# Design review: a nanobody against an arginine transporter

The target was an arginine transporter from Alphaproteobacteria, possibly a single domain of it.

Target sequence: MASCGGANRFESDPSAGRPTASGPISAACLASDRKARSPALCGCIQAVANQTLSGAEQRRAVGFYRDPHEAQEVRTSQRPADQRFWDAYKAYADRAERICA

Starting nanobody, numbered sequentially along the chain: EVQLVESGGGVVQPGRSLRLSCAASGFNSALTIMHWVRQAPGKGLEWIGNIASGDPPKYNPSLKSLVTISRDDSTNTLYLQMNSLRAEDTAIYYCAKTEVLLGGEYDIGDDFYWGKGTLVTVSS

The two are predicted to dock like this:
């Protein structure tokens, strides 16, 4: 028989500092060969993406992991939709670089 | 904001050594790959090498014996040591970082965030 109280869960440690999430960017990050990848860093850049990029923008950014030249094509594109996406991606990256330190 | 500031360029005589620095701020270097690239007068961009956090540096095979790339994480500074400089090493030297977080390597080009460059002139 179990007579325990209901408060037996381990608490998260918010003093560890970084947000984390699972999603398409974290999956692509974890699949990479970078030695610096980790669940913590990949989860953090996903959590920032959830705050700064739409789902469609996140799916597009996953393409950069499959084909790195795609980022160069978007960055140099004269199409307004590509320019808006690249501006959003740069803003996301800047924020993630500050938060995920 | 990301800032990349190269320094250490100048006029040097052939055969001498020079160390260039790139002071980086506003980003976590563990998330990006840092590169050294140069452009000689009238020539295209030539990739020198890169360093990703936790990995040994990688080099252009034609320059590997002449250069060493290192990083000081405590000051967020990238270094390029060049030895036995020759007249053909005259160029503007740039540091750059990739824009895709924890992504793979790219060819050099327009998808990097670039510094302003520092001029190295090797003259007899």

All structures and outcomes described here were computed, and none was measured in an experiment.

## CDR3 and its CDR1 neighbours

Trial 1 made F27N in CDR1 and L101V and Y106I in CDR3. The starting nanobody had no reliable placement on the target, so the old residues had no assignable contacts. Computed binding went down. The variant could not be placed either, leaving no structural explanation.

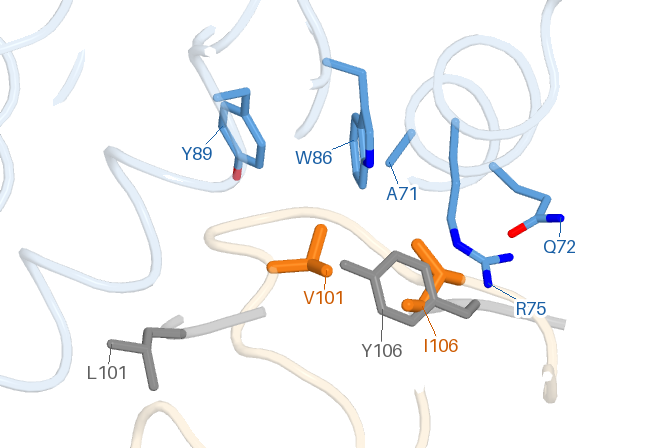
L101V and Y106I near target Gln72, Trp86 and Tyr89, with the old binder overlaid on the new pose, old side chains gray, new ones orange and target residues blue. These views use one predicted model apiece and draw its polar contacts as dashes; some don't hold up in repeat predictions, and the text doesn't count them.

Trial 2 applied T32N, G103N and G109E to the same unplaced starting design. The result was inferior by the score, and the start remained the running best. No clear binding mode emerged to show why.

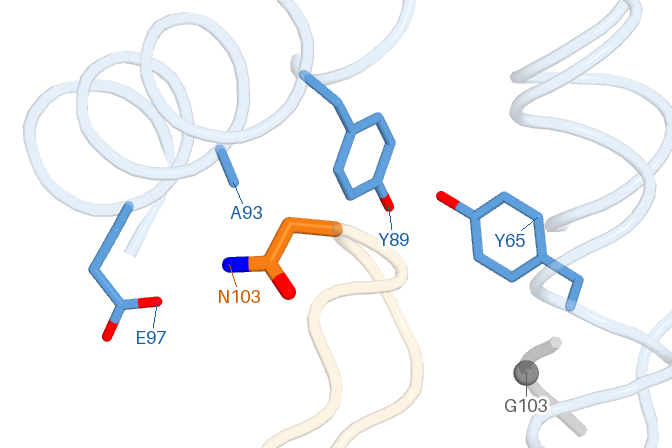
G103N near target Tyr65, Tyr89 and Ala93, with the old binder overlaid on the new pose.

Trial 3 made a single CDR3 edit, E99N, replacing a glutamate with no established partner. Computed binding rose sharply, and this became the running best. The nanobody now had a defined pose, in which its Asn99 lay against target Ala93 and hydrogen-bonded to that residue's backbone and to target Glu97. The old glutamate had probably been repelled by Glu97, whereas the shorter, neutral amide could donate hydrogen bonds to this helix.

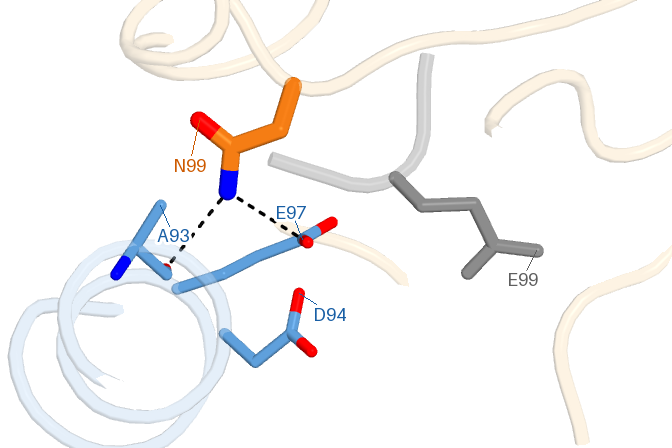
E99N beside target Ala93, Asp94 and Glu97, with the old binder overlaid on the new pose.

## CDR2, CDR1 and the target's basic loop

Trial 4 combined A52E and D55E in CDR2. Binder Ala52 had only grazed target Arg34, while Asp55 had formed a salt bridge with it. The pair was superior by the score and was carried forward. Glu52 took over the salt bridge, and Glu55 rested against Arg34 and hydrogen-bonded to the backbone of target Lys35. The longer acids seemingly suited this basic loop, although binder Lys58 came near the like-charged Arg34 and binder Val100 lost contact with it.

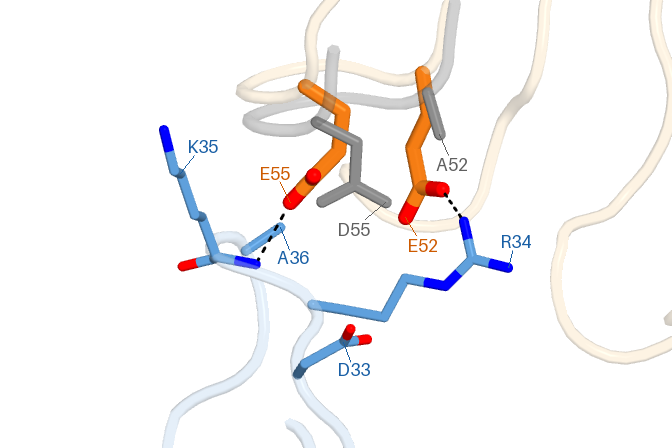
A52E and D55E beside target Asp33, Arg34, Lys35 and Ala36.

Trial 5 made S53Y, at a serine in faint contact with target Ala36. Computed binding was essentially unchanged, and the edit was not kept. The tyrosine packed against Ala36 and binder Lys58 no longer sat near target Arg34, but these changes apparently counted for little.

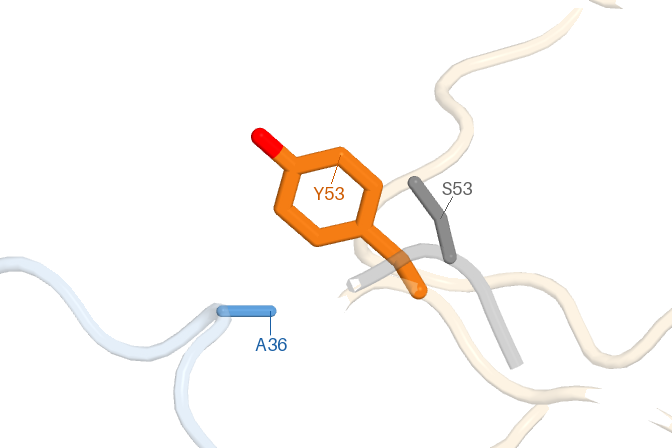
S53Y next to target Ala36.

Trial 6 paired A30E with P57A. Binder Ala30 had brushed target Ala36 and Leu41, and Pro57 had no lasting contact. The variant was about level by the score, so the running best stood. Glu30 only skimmed target Arg18 and Leu41, and Ala57 found no partner, consistent with the lack of effect.

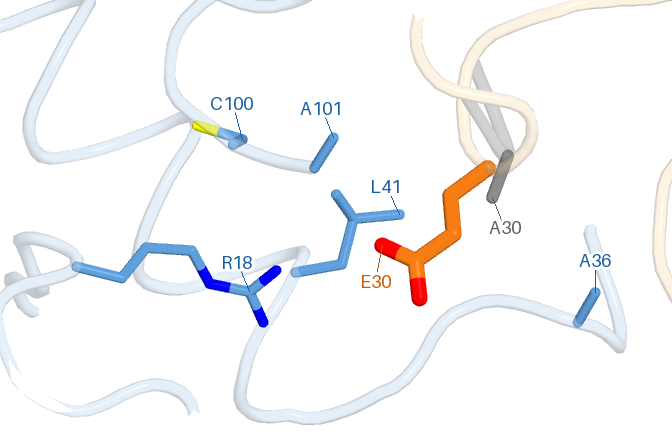
A30E near target Arg18, Ala36 and Leu41.

## CDR3 and the target's helices

Trial 7 made L101Y, G104D and D111P. Binder Leu101 had packed against target Ile45, Tyr92 and Ala93, with a backbone hydrogen bond to Tyr89. Gly104 had grazed target Pro68 and Ala71, and Asp111 had formed a salt bridge with target Arg75. This variant was expected to be a far weaker binder. It had no dependable pose; crowding by the tyrosine, the lost salt bridge or the rigid proline could each have contributed.

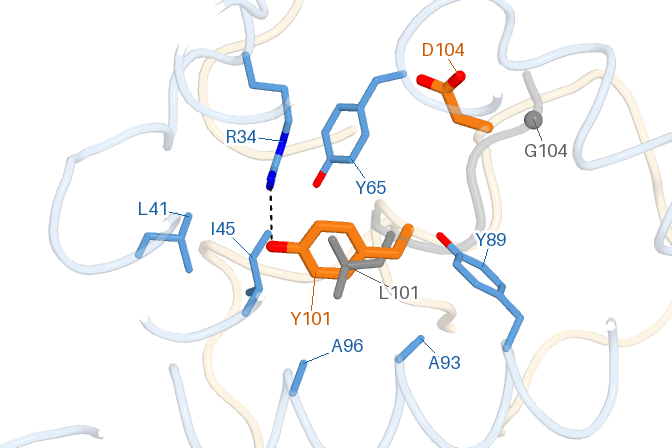
L101Y and G104D with target Ile45, Tyr65, Tyr89 and Ala93.

Trial 8 changed that same packed leucine alone, with L101M. Computed binding held steady, and leucine stayed. Met101 kept the backbone bond to target Tyr89 and the packing against Tyr92 and Ala93, exchanging Ile45 for Ala96, while binder Asn99 stopped packing against Ala93. A flexible hydrophobic chain of similar size appeared to be an adequate substitute.

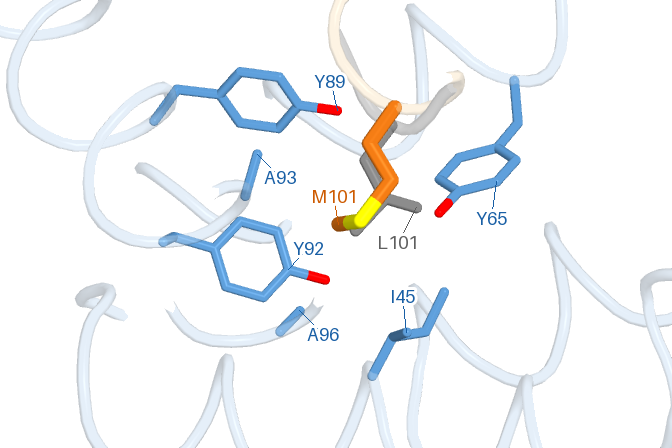
L101M among target Ile45, Tyr89, Tyr92, Ala93 and Ala96.

Trial 9 made G54Y, N99L and D107T. Binder Asn99 had hydrogen-bonded to target Ala93 and Glu97, while Gly54 had lightly touched target Lys35, and Asp107 target Gln72 and Arg75. Computed binding fell. The pose shifted, with Leu99 against target Trp86 and binder Leu102 no longer packing there; Tyr54 and Thr107 had no stable partners. Leucine's side chain cannot hydrogen-bond, which may have let the loop slip.

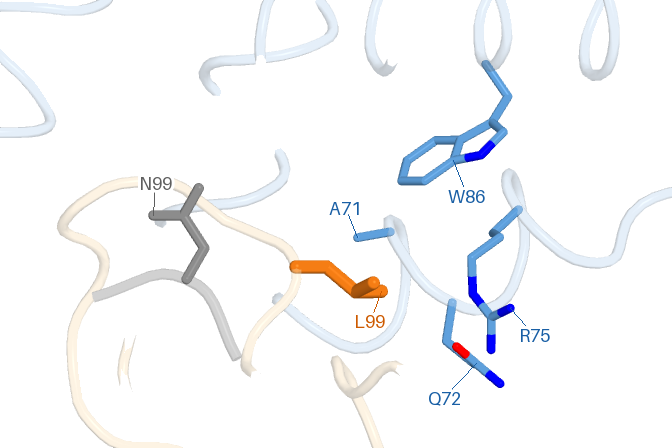
N99L near target Gln72, Arg75 and Trp86, with the old binder overlaid on the new pose.

## CDR1 and contacts across the three loops

Trial 10 combined L31Y and E55N. Binder Leu31 had sat against target Leu41 and Ala96, and Glu55 had engaged target Arg34 and the Lys35 backbone. By the score, the variant was far inferior. In an altered pose, Tyr31 met target Ala36, Leu41 and Ala101, Asn55 scarcely reached Lys35, and binder Leu101 lost its hold on target Tyr89 and Tyr92. The bulkier ring or the lost CDR2 hydrogen bond may have displaced the nanobody.

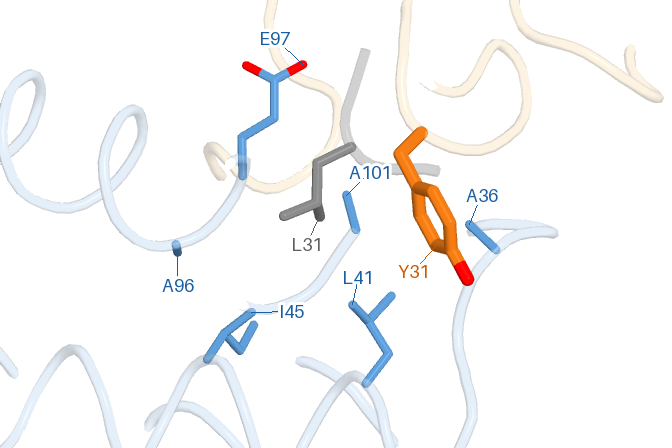
L31Y among target Ala36, Leu41, Ala96 and Ala101.

Trial 11 made N28S, A30E, G54L and E105P. The first three old residues had only marginal contacts: Asn28 with target Ala101, Ala30 with target Ala36 and Leu41, and Gly54 with target Lys35. Glu105 had hydrogen-bonded to target His69. The design was expected to be a stronger binder and became the running best.

Ser28 packed against target Glu97 and Ala101, with a backbone-to-backbone hydrogen bond to Glu97. Glu30 formed a salt bridge with target Arg18, bonded through its backbone to Arg34 and lay against Leu41. Leu54 covered target Lys35, while Pro105 merely brushed target Gln72. Together, the gains probably outweighed the lost His69 bond. Glu30 had made no salt bridge in trial 6, so its reach seemed to depend on the accompanying edits.

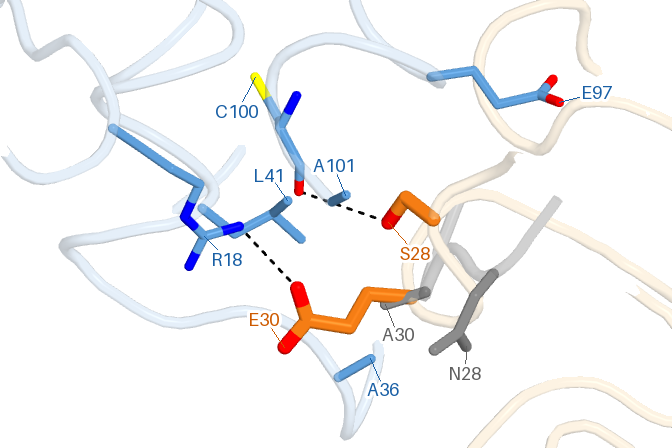
N28S and A30E with target Arg18, Leu41, Glu97 and Ala101.

Trial 12 made S28W, L101E and D111Y. Binder Ser28 had held target Glu97 and Ala101, Leu101 had packed against target Ile45, Tyr92 and Ala93, and Asp111 had paired with target Arg75 and Lys90. Computed binding dropped steeply, and the nanobody could no longer be placed reliably. Likely causes included a charge on a hydrophobic patch, excess bulk and lost salt bridges, but they could not be separated.

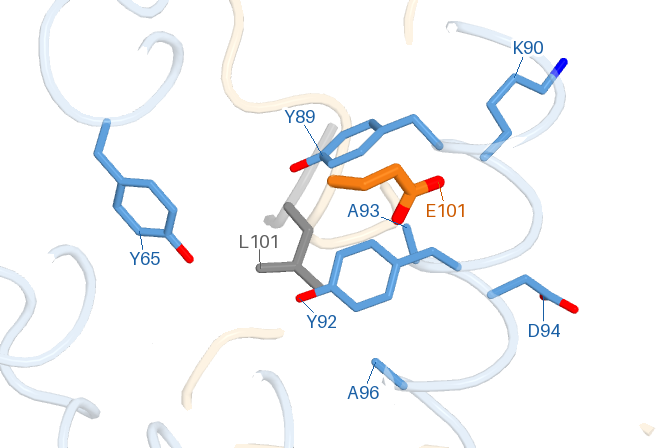
L101E near target Tyr89, Tyr92 and Ala93, with the variant overlaid on the earlier pose.

Trial 13 combined S28G with three reversions, L54G, N99E and P105E. Binder Ser28 and Asn99 had both bonded to target Glu97, Leu54 had lain on target Lys35, and Pro105 had grazed target Gln72. The combination was far inferior by the score and had no settled pose. This fitted the repulsion inferred in trial 3, though the other edits may have shared the blame.

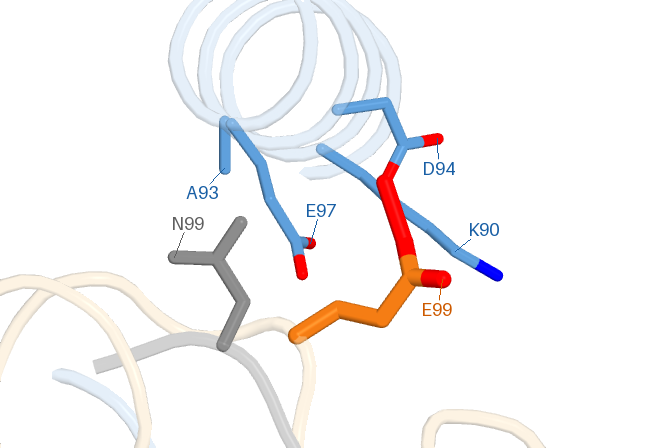
N99E near target Lys90, Ala93, Asp94 and Glu97.

Trial 14 made N99I and P105H, replacing the asparagine bonded to target Ala93 and Glu97 and the proline near target Gln72. A much weaker binder was expected. The nanobody moved, Ile99 settled against target Trp86, and His105 hardly reached target Pro68. Binder Ser28 and Glu30 also lost their backbone hydrogen bonds. The resemblance to trial 9 suggested that Asn99 kept the interface in register.

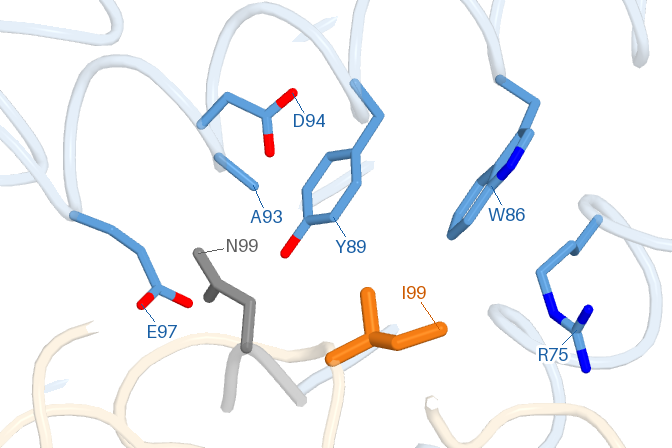
N99I with target Trp86, Tyr89, Ala93 and Glu97.

## The patches around target Ala36 and Gln72

Trial 15 made S53Y, G104D and G109N. Binder Ser53 had skimmed target Ala36, Gly104 had skimmed target Pro68 and His69, and Gly109 had no regular partner. Computed binding went up, and all three edits were carried forward.

Tyr53 packed against Ala36, while Asp104 and Asn109 lightly touched target Gln72 and Arg75, respectively. Nearby, binder Leu102 gained a backbone hydrogen bond to Gln72, and binder Tyr106 gained packing and a hydrogen bond with His69. Since S53Y alone had been neutral earlier, replacing the glycines may have helped by shaping CDR3, though no variant isolated this.

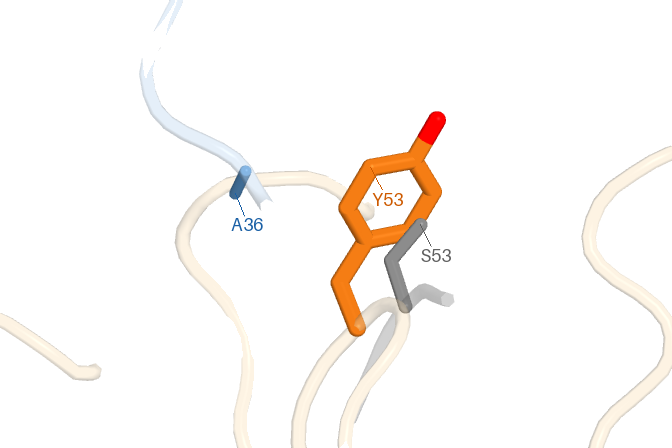
S53Y beside target Ala36.

Trial 16 made Y53G, Y106K and N109K. Binder Tyr53 had covered target Ala36, Tyr106 had engaged target His69 and Gln72, and Asn109 had just reached target Arg75. The variant was inferior by the score. Gly53 and Lys109 made no lasting contact, Lys106 only grazed Gln72 and Arg75, and binder Leu54 slid from target Lys35 to Ala36. Lost aromatic packing and added positive charge near Arg75 were plausible costs.

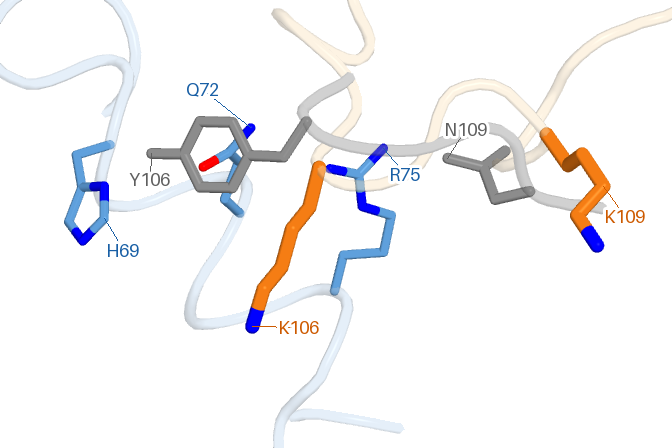
Y106K and N109K near target His69, Gln72 and Arg75.

Trial 17 made Y53V, L101E, L102R and P105N. Binder Leu101 had packed against target Tyr92 and Ala93, and Leu102 against target Trp86, Tyr89, Lys90 and Ala93. Tyr53 had rested on target Ala36, with Pro105 close to target Gln72. Computed binding fell heavily, and no credible pose remained. Replacing both leucines with charged residues probably disrupted the hydrophobic centre of the interface.

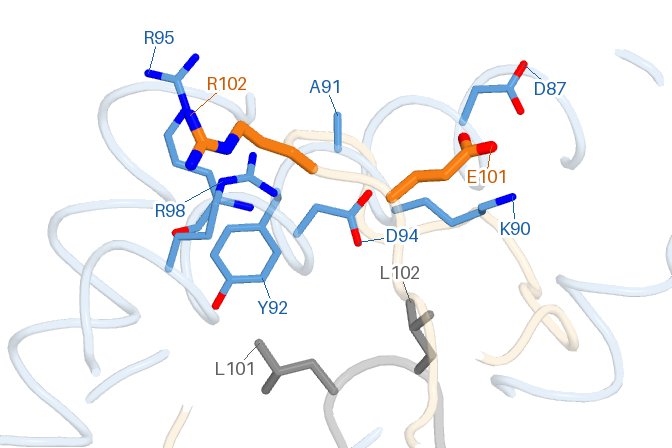
L101E and L102R near target Lys90, Tyr92 and Asp94, with the variant overlaid on the earlier pose.

## The whole interface

The overall best was the design from trial 15, which was expected to be a far stronger binder than the start and had a confidently predicted interface. It carried N28S, A30E, A52E, S53Y, G54L, D55E, E99N, G104D, E105P and G109N.

Final sequence: EVQLVESGGGVVQPGRSLRLSCAASGFSSELTIMHWVRQAPGKGLEWIGNIEYLEPPKYNPSLKSLVTISRDDSTNTLYLQMNSLRAEDTAIYYCAKTNVLLGDPYDINDDFYWGKGTLVTVSS

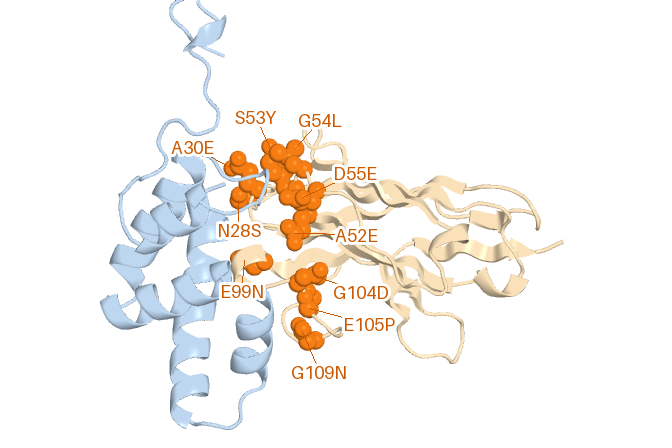
The final complex, with the target pale blue, the binder pale orange and side chains that differ from the start as orange spheres.

In CDR3, the predictions favored a small, neutral hydrogen-bond donor at binder position 99, facing target Ala93 and Glu97; E99N was the only gain traced to a single edit. They favored leucines at 101 and 102 against the helix from target Trp86 to Ala93, with methionine tolerated at 101. Binder Tyr106 supplied a hydrogen-bonding ring for target His69, and binder Asp111 an acid for target Lys90.

In CDR1, the favored design had a small residue at 28, an acid at 30 for target Arg18, and leucine at 31 against target Leu41, Ile45 and Ala96. Binder Phe27 packed against target Glu97, which also formed a salt bridge with binder Lys97. In CDR2, it had glutamates at 52 and 55 and packing side chains at 53 and 54 along the target's basic loop, although the Glu52 salt bridge was not among the final contacts.

The predictions disfavored acidic or aliphatic residues at binder position 99, charges at 101 and 102, large rings at 28, 31 and 101, and the loss of Glu55, Tyr106 or Asp111. Except for glutamate at 99, those warnings all rested on combined edits.